Client: The target is UPF0122 protein PPSC2_09710: MSQENRLEKTNRINRLFDFYEPLLTEKQQMFLKYYFHDDFSLGEIASEFQISRQAVYEHIKRAEQVLEMYEEKLGLLSKHERRIQDLEELNATLYDAFGKVGKPDKDTLQHVQQIVNRLQEL

My starting nanobody, numbered sequentially, is: QVQLVESGGGLVQAGGSLRLSCAASGRTSSIYATGWFRQAPGKEREFVAVVNWSGDRIDYAHSVKGRFTISRDNAKNTVYLQMNSLKPEDTAVYYCAVIGLRRFRGLLAYWGQGTQVTVSS

Here is the predicted structure of the unmutated complex.
């Protein structure tokens, strides 16, 4: 459970970064990329920027807080996740409806699901 | 492509007011929000205010709440920042950014060139 919570936090920060990276400063982007994308340790980052491990931690913590602040202000990740969840639910409902009550053409069901998948990716 | 032109900056005495404008032109099919940011000398750029396209989500940095008001004029494709009760610490280059959604993934930001606001004591 604790290990799962750490993975969930990392996944959340990476998703926030994907949405809000264009609003971050260059420094904020670099610290988040090194730590969360490139999986550098605090010590490795400290050596790269010639600052203490504690200073690296503080930079990363502030950058995380900036991402969360943008989500508080804009809600883009939450809105995106709700849309994807609704599309997945729609897709499942269509599959069940056509698979259970009639003789829908298998190719038609697959085509509808492909369209839903494309809308989710666009 | 979106082109942004900020205007309305200048020199003003503490306690005074300025109104910044951000006029958008060009092509984007999915503007989600427009925001104002500022950068003081020697400091990192910081968030000031944001309004979404529908106008139902407006927010401000704590340091400017109650003094600044963001608004939009859809007919002019322009977003305004009314800045009242200005303080010397509000001195900065103010940038607007148009925030767009790529269809189904991610976000794009287009930045203006900035307008200087200087508040003298």
């Amino acid at each position: 459970m604790s290990q799962e919570n750490r993975l969930e936090k990392t996944n959340r920060i990476n998703r926030l970064f994907d949405f809000y990276e264009p609003l971050l400063t260059e420094k904020q982007q670099m610290f988040l990329k090194y730590y969360f994308h490139d999986d550098f340790s605090l010590g490795e980052i400290a050596s790269e920027f010639q600052i203490s491990r504690q200073a690296v931690y503080e930079h990363i913590k502030r950058a995380e807080q900036v991402l969360e602040m943008y989500e508080e202000k804009l809600g883009l990740l939450s809105k995106h996740e709700r849309r994807i969840q609704d599309l997945e639910e729609l897709n499942a409902t269509l599959y069940d409806a056509f698979g259970k009550v009639g003789k829908p053409d298998k190719d038609t069901l697959q085509h509808v699901q492909q369209i839903v998948n494309r809308l989710q990716e666009l | 492509q979106v082109q942004l032109v900020e205007s309305g900056g200048g020199l003003v005495q503490a306690g005074g007011s300025l109104r910044l404008s951000c006029a958008a032109s060009g092509r984007t099919s999915s503007i989600y929000a427009t925001g104002w940011f500022r950068q003081a000398p020697g400091k990192e750029r910081e968030f000031v205010a944001v309004v979404n396209w529908s106008g139902d989500r407006i927010d401000y940095a704590h340091s400017v709440k109650g003094r600044f008001t963001i608004s939009r004029d859809n007919a002019k494709n322009t977003v305004y920042l009314q800045m009242n009760s200005l303080k010397p610490e509000d001195t900065a280059v103010y940038y607007c950014a148009v925030i767009g959604l790529r269809r189904f993934r991610g976000l794009l930001a287009y930045w203006g060139q900035g307008t200087q606001v200087t508040v003298s004591s």

Consultant: All structures and binding outcomes here are computed predictions, not assay measurements.

Client: Good or bad for binding: Arg102→Tyr + Arg103→Ile?

Consultant: Very good, by prediction, and this becomes the parent. The starting binder has no reliable placement. Now, in CDR3, Tyr102 hydrogen-bonds through its backbone to target His80 and touches Leu122, while Ile103 nestles against target Arg83, Ile84, Leu87, Leu119 and Gln120. This largely hydrophobic patch plausibly suits uncharged residues better, though neither mutation is isolated.

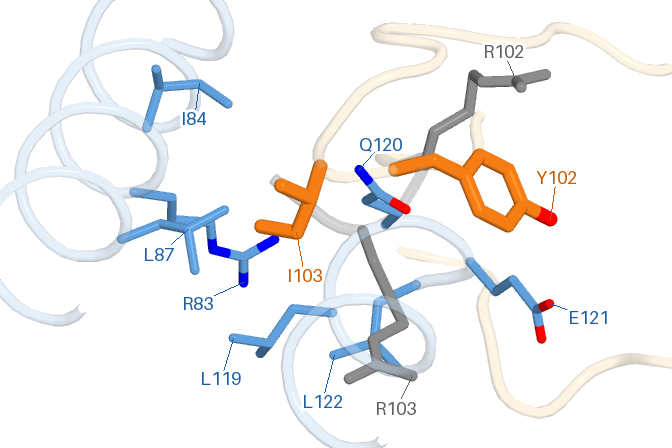
Arg102→Tyr + Arg103→Ile near target Arg83, Leu87 and Leu122, with the old binder overlaid on the new pose, old side chains gray, new ones orange and target residues blue. Only one of the repeated predictions is pictured each time, with dashes for its possible hydrogen bonds; the text counts only contacts that most of the models share.

Client: Would ordering Tyr32→Glu give me a better binder than I have now?

Consultant: Yes, a better predicted binder, and the new parent. In CDR1, Glu32 keeps the tyrosine's contacts with target Leu76 and Lys79 and adds salt bridges to Lys79 and Arg83, so complementary charge probably helps. Binder Arg45 also gains contact with target Thr25.

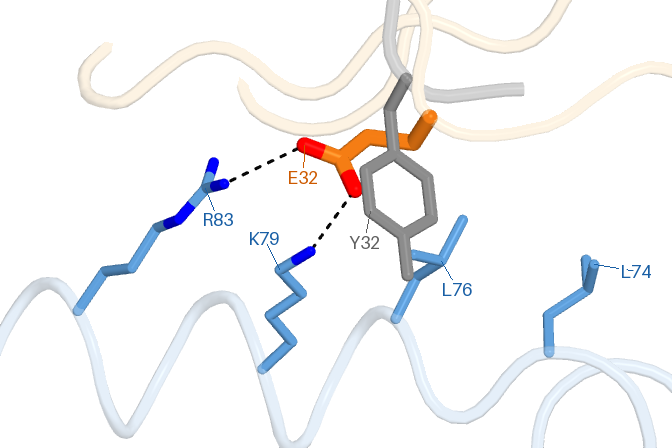
Tyr32→Glu beside target Leu76, Lys79 and Arg83.

Client: Could Arg57→Ile give the binder a tighter hold on the target?

Consultant: No, a looser hold is predicted. Arg57, in CDR2, lies against target Leu74 and hydrogen-bonds to its backbone. Isoleucine's side chain cannot make that bond and only grazes target Lys73. Binder Phe47 also loses target Tyr70.

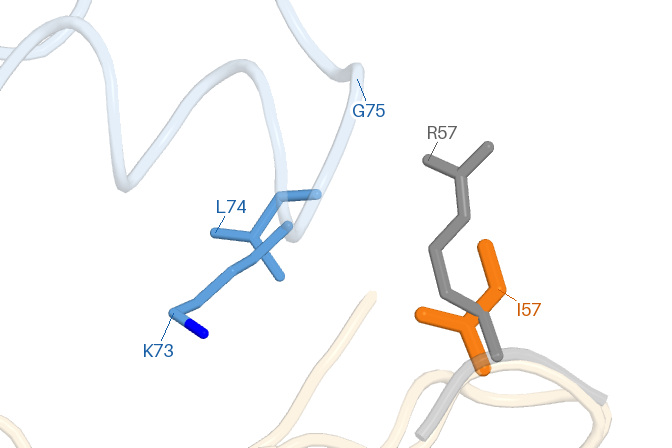
Arg57→Ile near target Lys73 and Leu74.

Client: Does Arg57→Pro + Phe104→Arg confer improved recognition of the target?

Consultant: No, predicted recognition worsens. Pro57 gives up the bond to target Leu74, and Arg104 in CDR3 drops phenylalanine's contact with target Gln120. The binder's framework also loses the Glu44 salt bridge to target Lys27 and the Phe47 contact with Tyr70. Either mutation could be responsible.

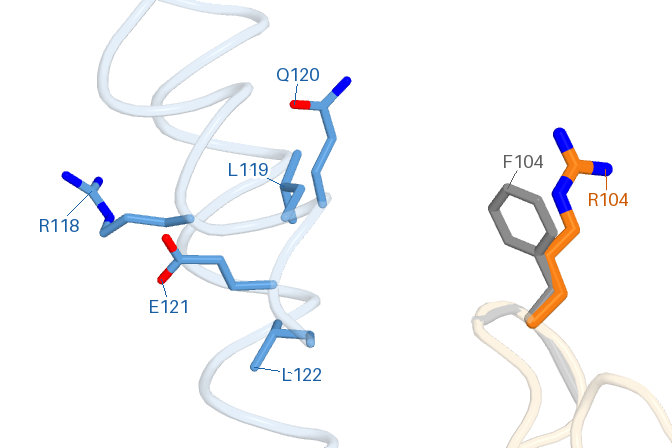
Phe104→Arg near target Gln120 and Leu122.

Client: Is binding impaired by Trp53→His + Leu101→Val?

Consultant: No, it's preserved in the prediction, and the parent stays. Neither residue at binder position 53 makes lasting contact. In CDR3, Val101 keeps target Phe19 and His80 while trading Lys79 and Arg83 for Leu76, so a smaller hydrophobic residue seems adequate.

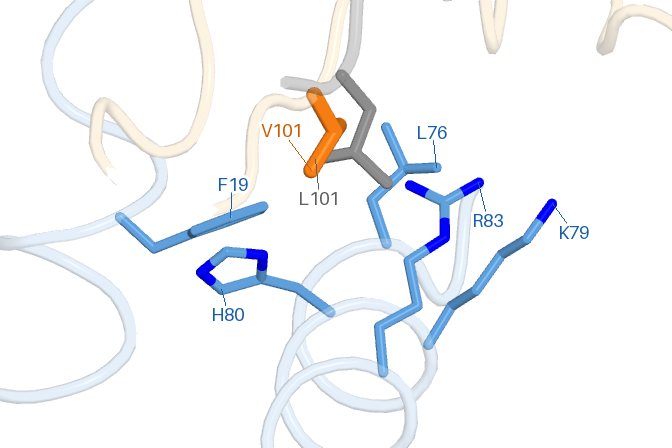
Leu101→Val among target Phe19, Leu76 and His80.

Client: Is binding preserved, improved, or reduced following Arg57→Val?

Consultant: Reduced, the predictions say. Valine loses arginine's hold on target Leu74, probably being too short and nonpolar to reach and bond. Binder Glu44 also loses its hydrogen bond to target Thr25 and its salt bridge to Lys27.

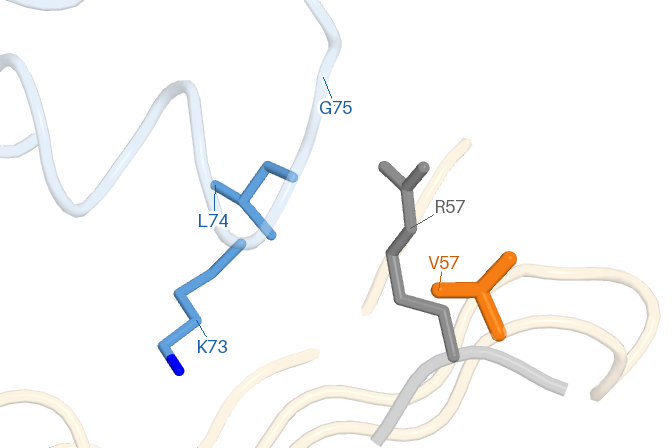
Arg57→Val near target Lys73 and Leu74.

Client: Good or bad for binding: Ile99→Val?

Consultant: Bad, as modelled. This CDR3 residue still touches target Leu23 and adds Leu76, but binder Arg45 and Phe47 lose target Thr25 and Tyr70. Perhaps removing one carbon shifts how the binder sits; the local contacts alone don't explain the decline.

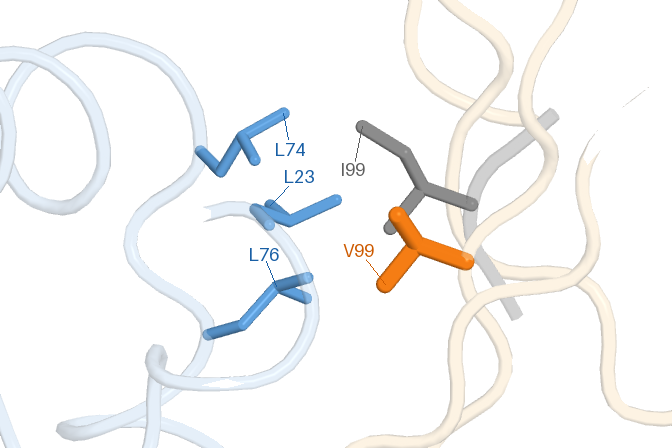
Ile99→Val beside target Leu23 and Leu76.

Client: Would Leu107→Met give me a better binder?

Consultant: No, a worse one is expected. In CDR3, methionine keeps leucine's contacts with target Phe19, Tyr20, Pro22 and Leu23 and adds Leu76. However, binder Glu44 loses target Lys27, and Phe47 loses Tyr70. Leucine's shape may seat the binder better on this hydrophobic patch.

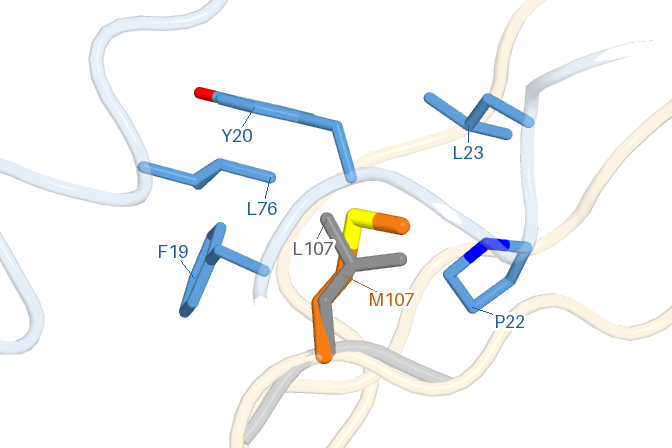
Leu107→Met against target Phe19, Tyr20, Pro22 and Leu23.

Client: Could Val50→Glu + Arg57→Ser + Leu101→Asn + Phe104→Asp tighten the hold?

Consultant: No, the predicted hold is far looser, with no dependable pose left. In the parent, Val50 and Arg57 meet target Leu74, Leu101 meets Phe19 and its neighbours, and Phe104 meets Gln120. Polar or charged replacements likely spoil hydrophobic packing, but the blame cannot be divided.

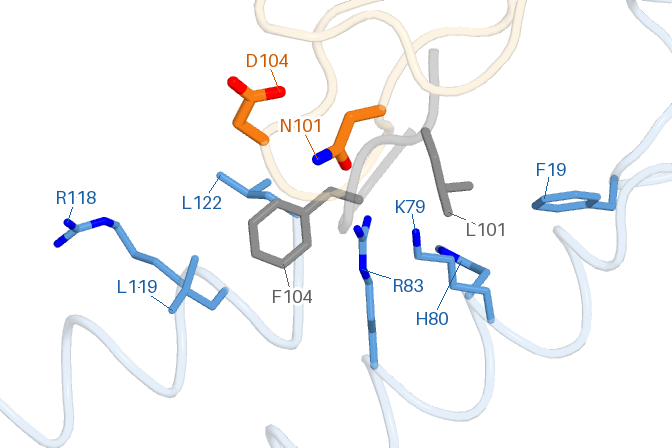
Leu101→Asn + Phe104→Asp overlaid on the parent's pose, near target Phe19, His80 and Leu119.

Client: Does Asp59→Leu + Phe104→Leu improve recognition?

Consultant: No, computed recognition worsens. In CDR2, Leu59 touches target Met69 and Lys73 but forfeits aspartate's salt bridge to Lys73, a plausible cost. Leu104 leaves target Gln120 and merely brushes Asn117 and Glu121. Binder Arg45 also loses its hydrogen bond to the target's Leu23 backbone.

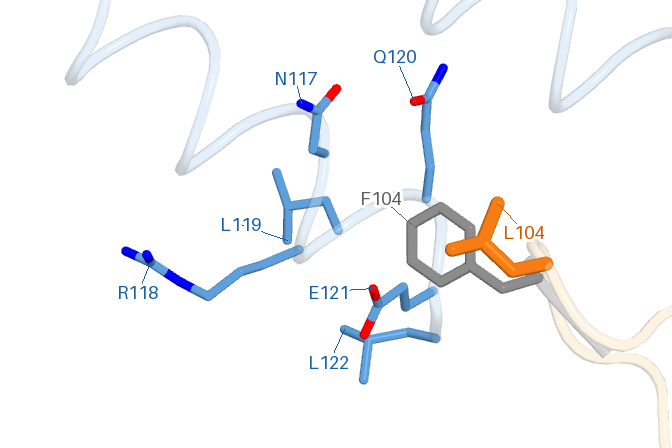
Phe104→Leu near target Asn117, Gln120 and Glu121.

Client: Is binding impaired by Leu101→Tyr + Ile103→Leu + Arg105→Ala + Leu107→Ile?

Consultant: Yes, severely impaired in the prediction, which the local contacts hardly explain. Tyr101 loses target Lys79 but hydrogen-bonds to His80, Leu103 adds target Ile84, Ile107 keeps leucine's partners, and position 105 stays unengaged. Binder Glu44 loses its bond to target Thr25, and Phe47 loses Tyr70, so the reshaped CDR3 may sit differently.

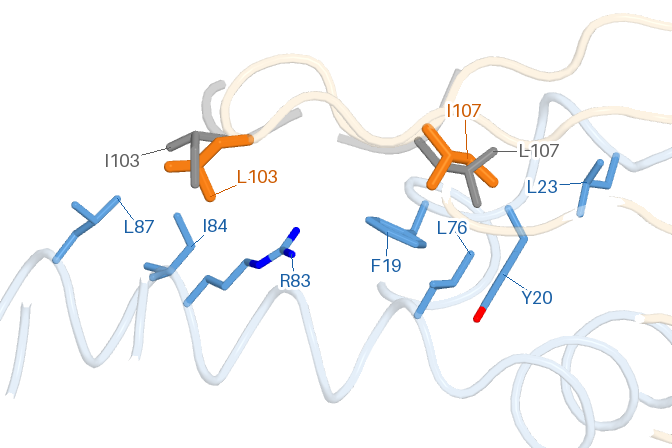
Ile103→Leu + Leu107→Ile near target Phe19, Leu23, Arg83 and Leu87.

Client: Is binding preserved, improved, or reduced following Arg57→Trp?

Consultant: Sharply reduced, by prediction. Tryptophan touches target Lys73 and Leu74 and bonds to the backbone of Lys73 instead of Leu74, while binder Arg45 and Phe47 lose target Thr25 and Tyr70. A hydrogen bond alone seems insufficient; arginine's flexible reach or charge may matter.

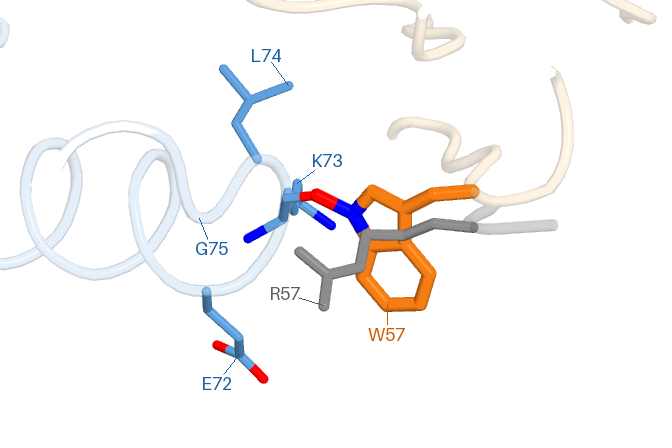
Arg57→Trp beside target Lys73 and Leu74.

Client: Good or bad for binding: Ile103→Leu alone?

Consultant: Neither, as modelled, so Ile103 stays. Leucine keeps target Arg83 and exchanges Leu87 for Gln113. The site appears to accept either shape, so this mutation alone is unlikely to explain the earlier combination's steep drop.

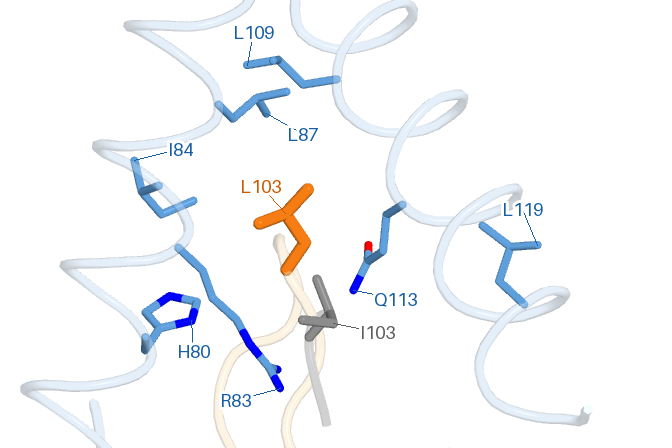
Ile103→Leu near target Arg83, Leu87 and Gln113.

Client: Would ordering Arg57→Tyr + Phe104→Arg get me a better binder?

Consultant: No, a much worse predicted binder. Arg104 adds hydrogen bonds to target Gln120 and contact with Glu121. But Tyr57 abandons target Leu74 for the Lys73 backbone, and binder Glu44 and Phe47 lose target Lys27 and Tyr70. The tryptophan result makes position 57 the likelier cause.

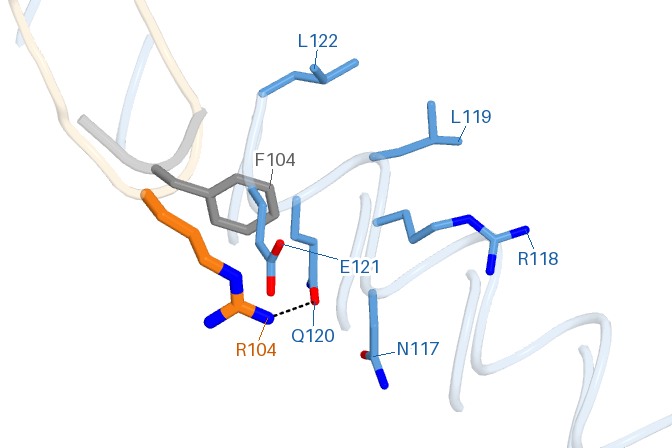
Phe104→Arg beside target Gln120 and Glu121.

Client: Could Val50→Gln + Asp59→Asn + Arg105→Tyr give a tighter hold?

Consultant: No, a looser one is expected. In CDR2, Gln50 still touches target Leu74, but puts a polar group by a hydrophobic side chain. Asn59 replaces the salt bridge to target Lys73 with a bond to its backbone. Either could cost; binder position 105 remains out of steady contact.

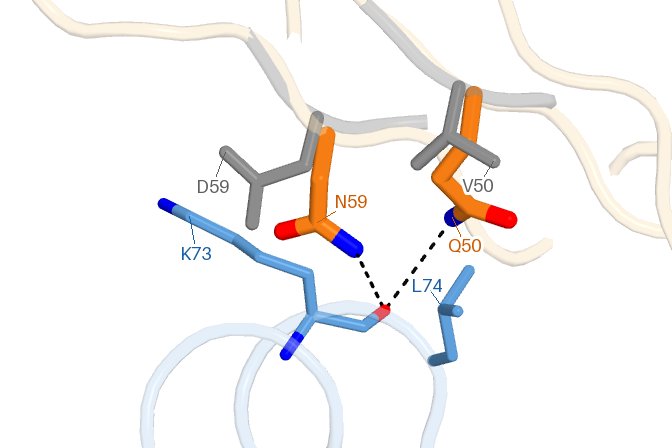
Val50→Gln + Asp59→Asn beside target Lys73 and Leu74.

Client: Does Asp56→Gly + Ile58→Thr + Leu101→Val + Arg105→Thr confer improved recognition?

Consultant: Yes, predicted recognition improves, making this the parent. Binder positions 56, 58 and 105 have no steady contact before or after, and Val101 repeats its shift toward target Leu76. Binder Tyr60 gains a backbone hydrogen bond to target Lys73, although Arg45 loses Thr25. CDR2 may settle differently, but no single mutation earns the credit.

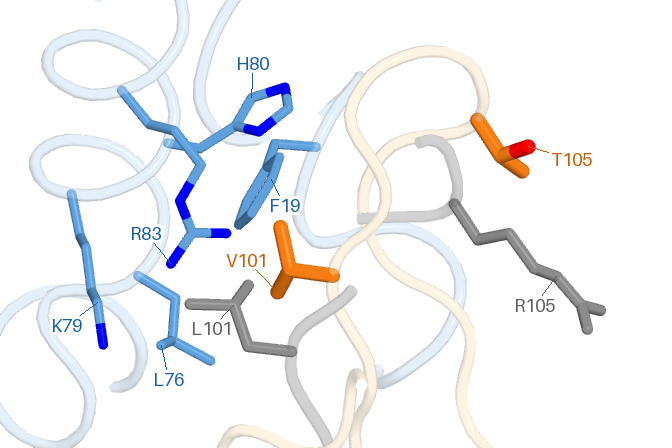
Leu101→Val + Arg105→Thr, with target Phe19, Leu76 and His80.

Client: Is binding impaired by Ser30→Gly + Asn52→Leu + Phe104→Arg?

Consultant: Not at all; it's predicted to be enhanced, and all three are kept. Binder positions 30 and 104 lack steady contact before and after. Asn52 skims target Lys73 and Leu74, and Leu52 skims only Leu74. Binder Arg45 regains target Thr25, but the contacts leave the gain largely unexplained.

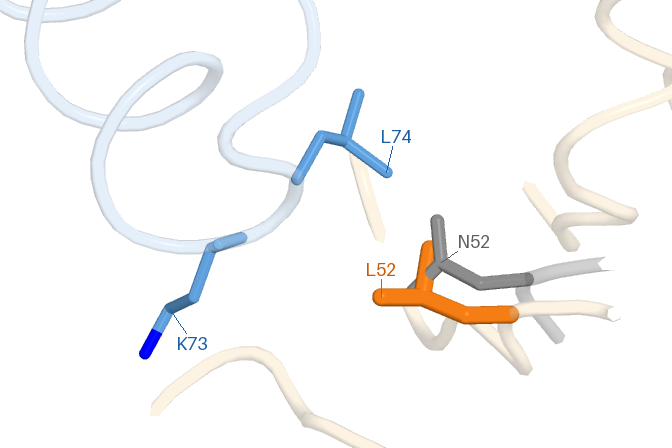
Asn52→Leu near target Lys73 and Leu74.

Client: Which design is best overall?

Consultant: That last one, predicted to bind far better than the start, with a confidently modelled interface: QVQLVESGGGLVQAGGSLRLSCAASGRTSGIEATGWFRQAPGKEREFVAVVLWSGGRTDYAHSVKGRFTISRDNAKNTVYLQMNSLKPEDTAVYYCAVIGVYIRTGLLAYWGQGTQVTVSS

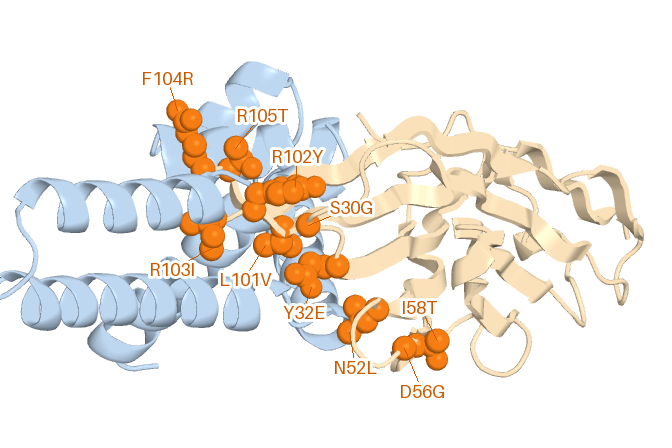
The final complex, with the target pale blue, the binder pale orange and side chains that differ from the start as orange spheres.

Client: What does this target want from a binder?

Consultant: The predictions favor hydrophobic CDR3 side chains on its helices: Ile99 against target Leu23, valine or leucine at 101 against Phe19 and His80, isoleucine or leucine at 103 by Arg83, and Leu107 against Phe19, Tyr20, Pro22 and Leu23. They favor acids facing its basic residues, with Glu32 at target Lys79 and Arg83, and Asp59 at Lys73. In CDR2, Val50 covers target Leu74, and Arg57 bonds to the nearby backbone, at Lys73 in the final model.

The framework contributes too: binder Phe37 and Phe47 meet target Tyr70, Trp111 meets Leu23, Tyr60 bonds to Lys73, and Glu44 and Arg45 hold the loop around Thr25.

The predictions argue against replacing Arg57, shortening Ile99 or changing Leu107 and, from combined mutations only, against neutralizing Asp59 or making positions 50 and 101 polar. Extra local contacts are no guarantee, since they often come with lost framework contacts and weaker predicted binding.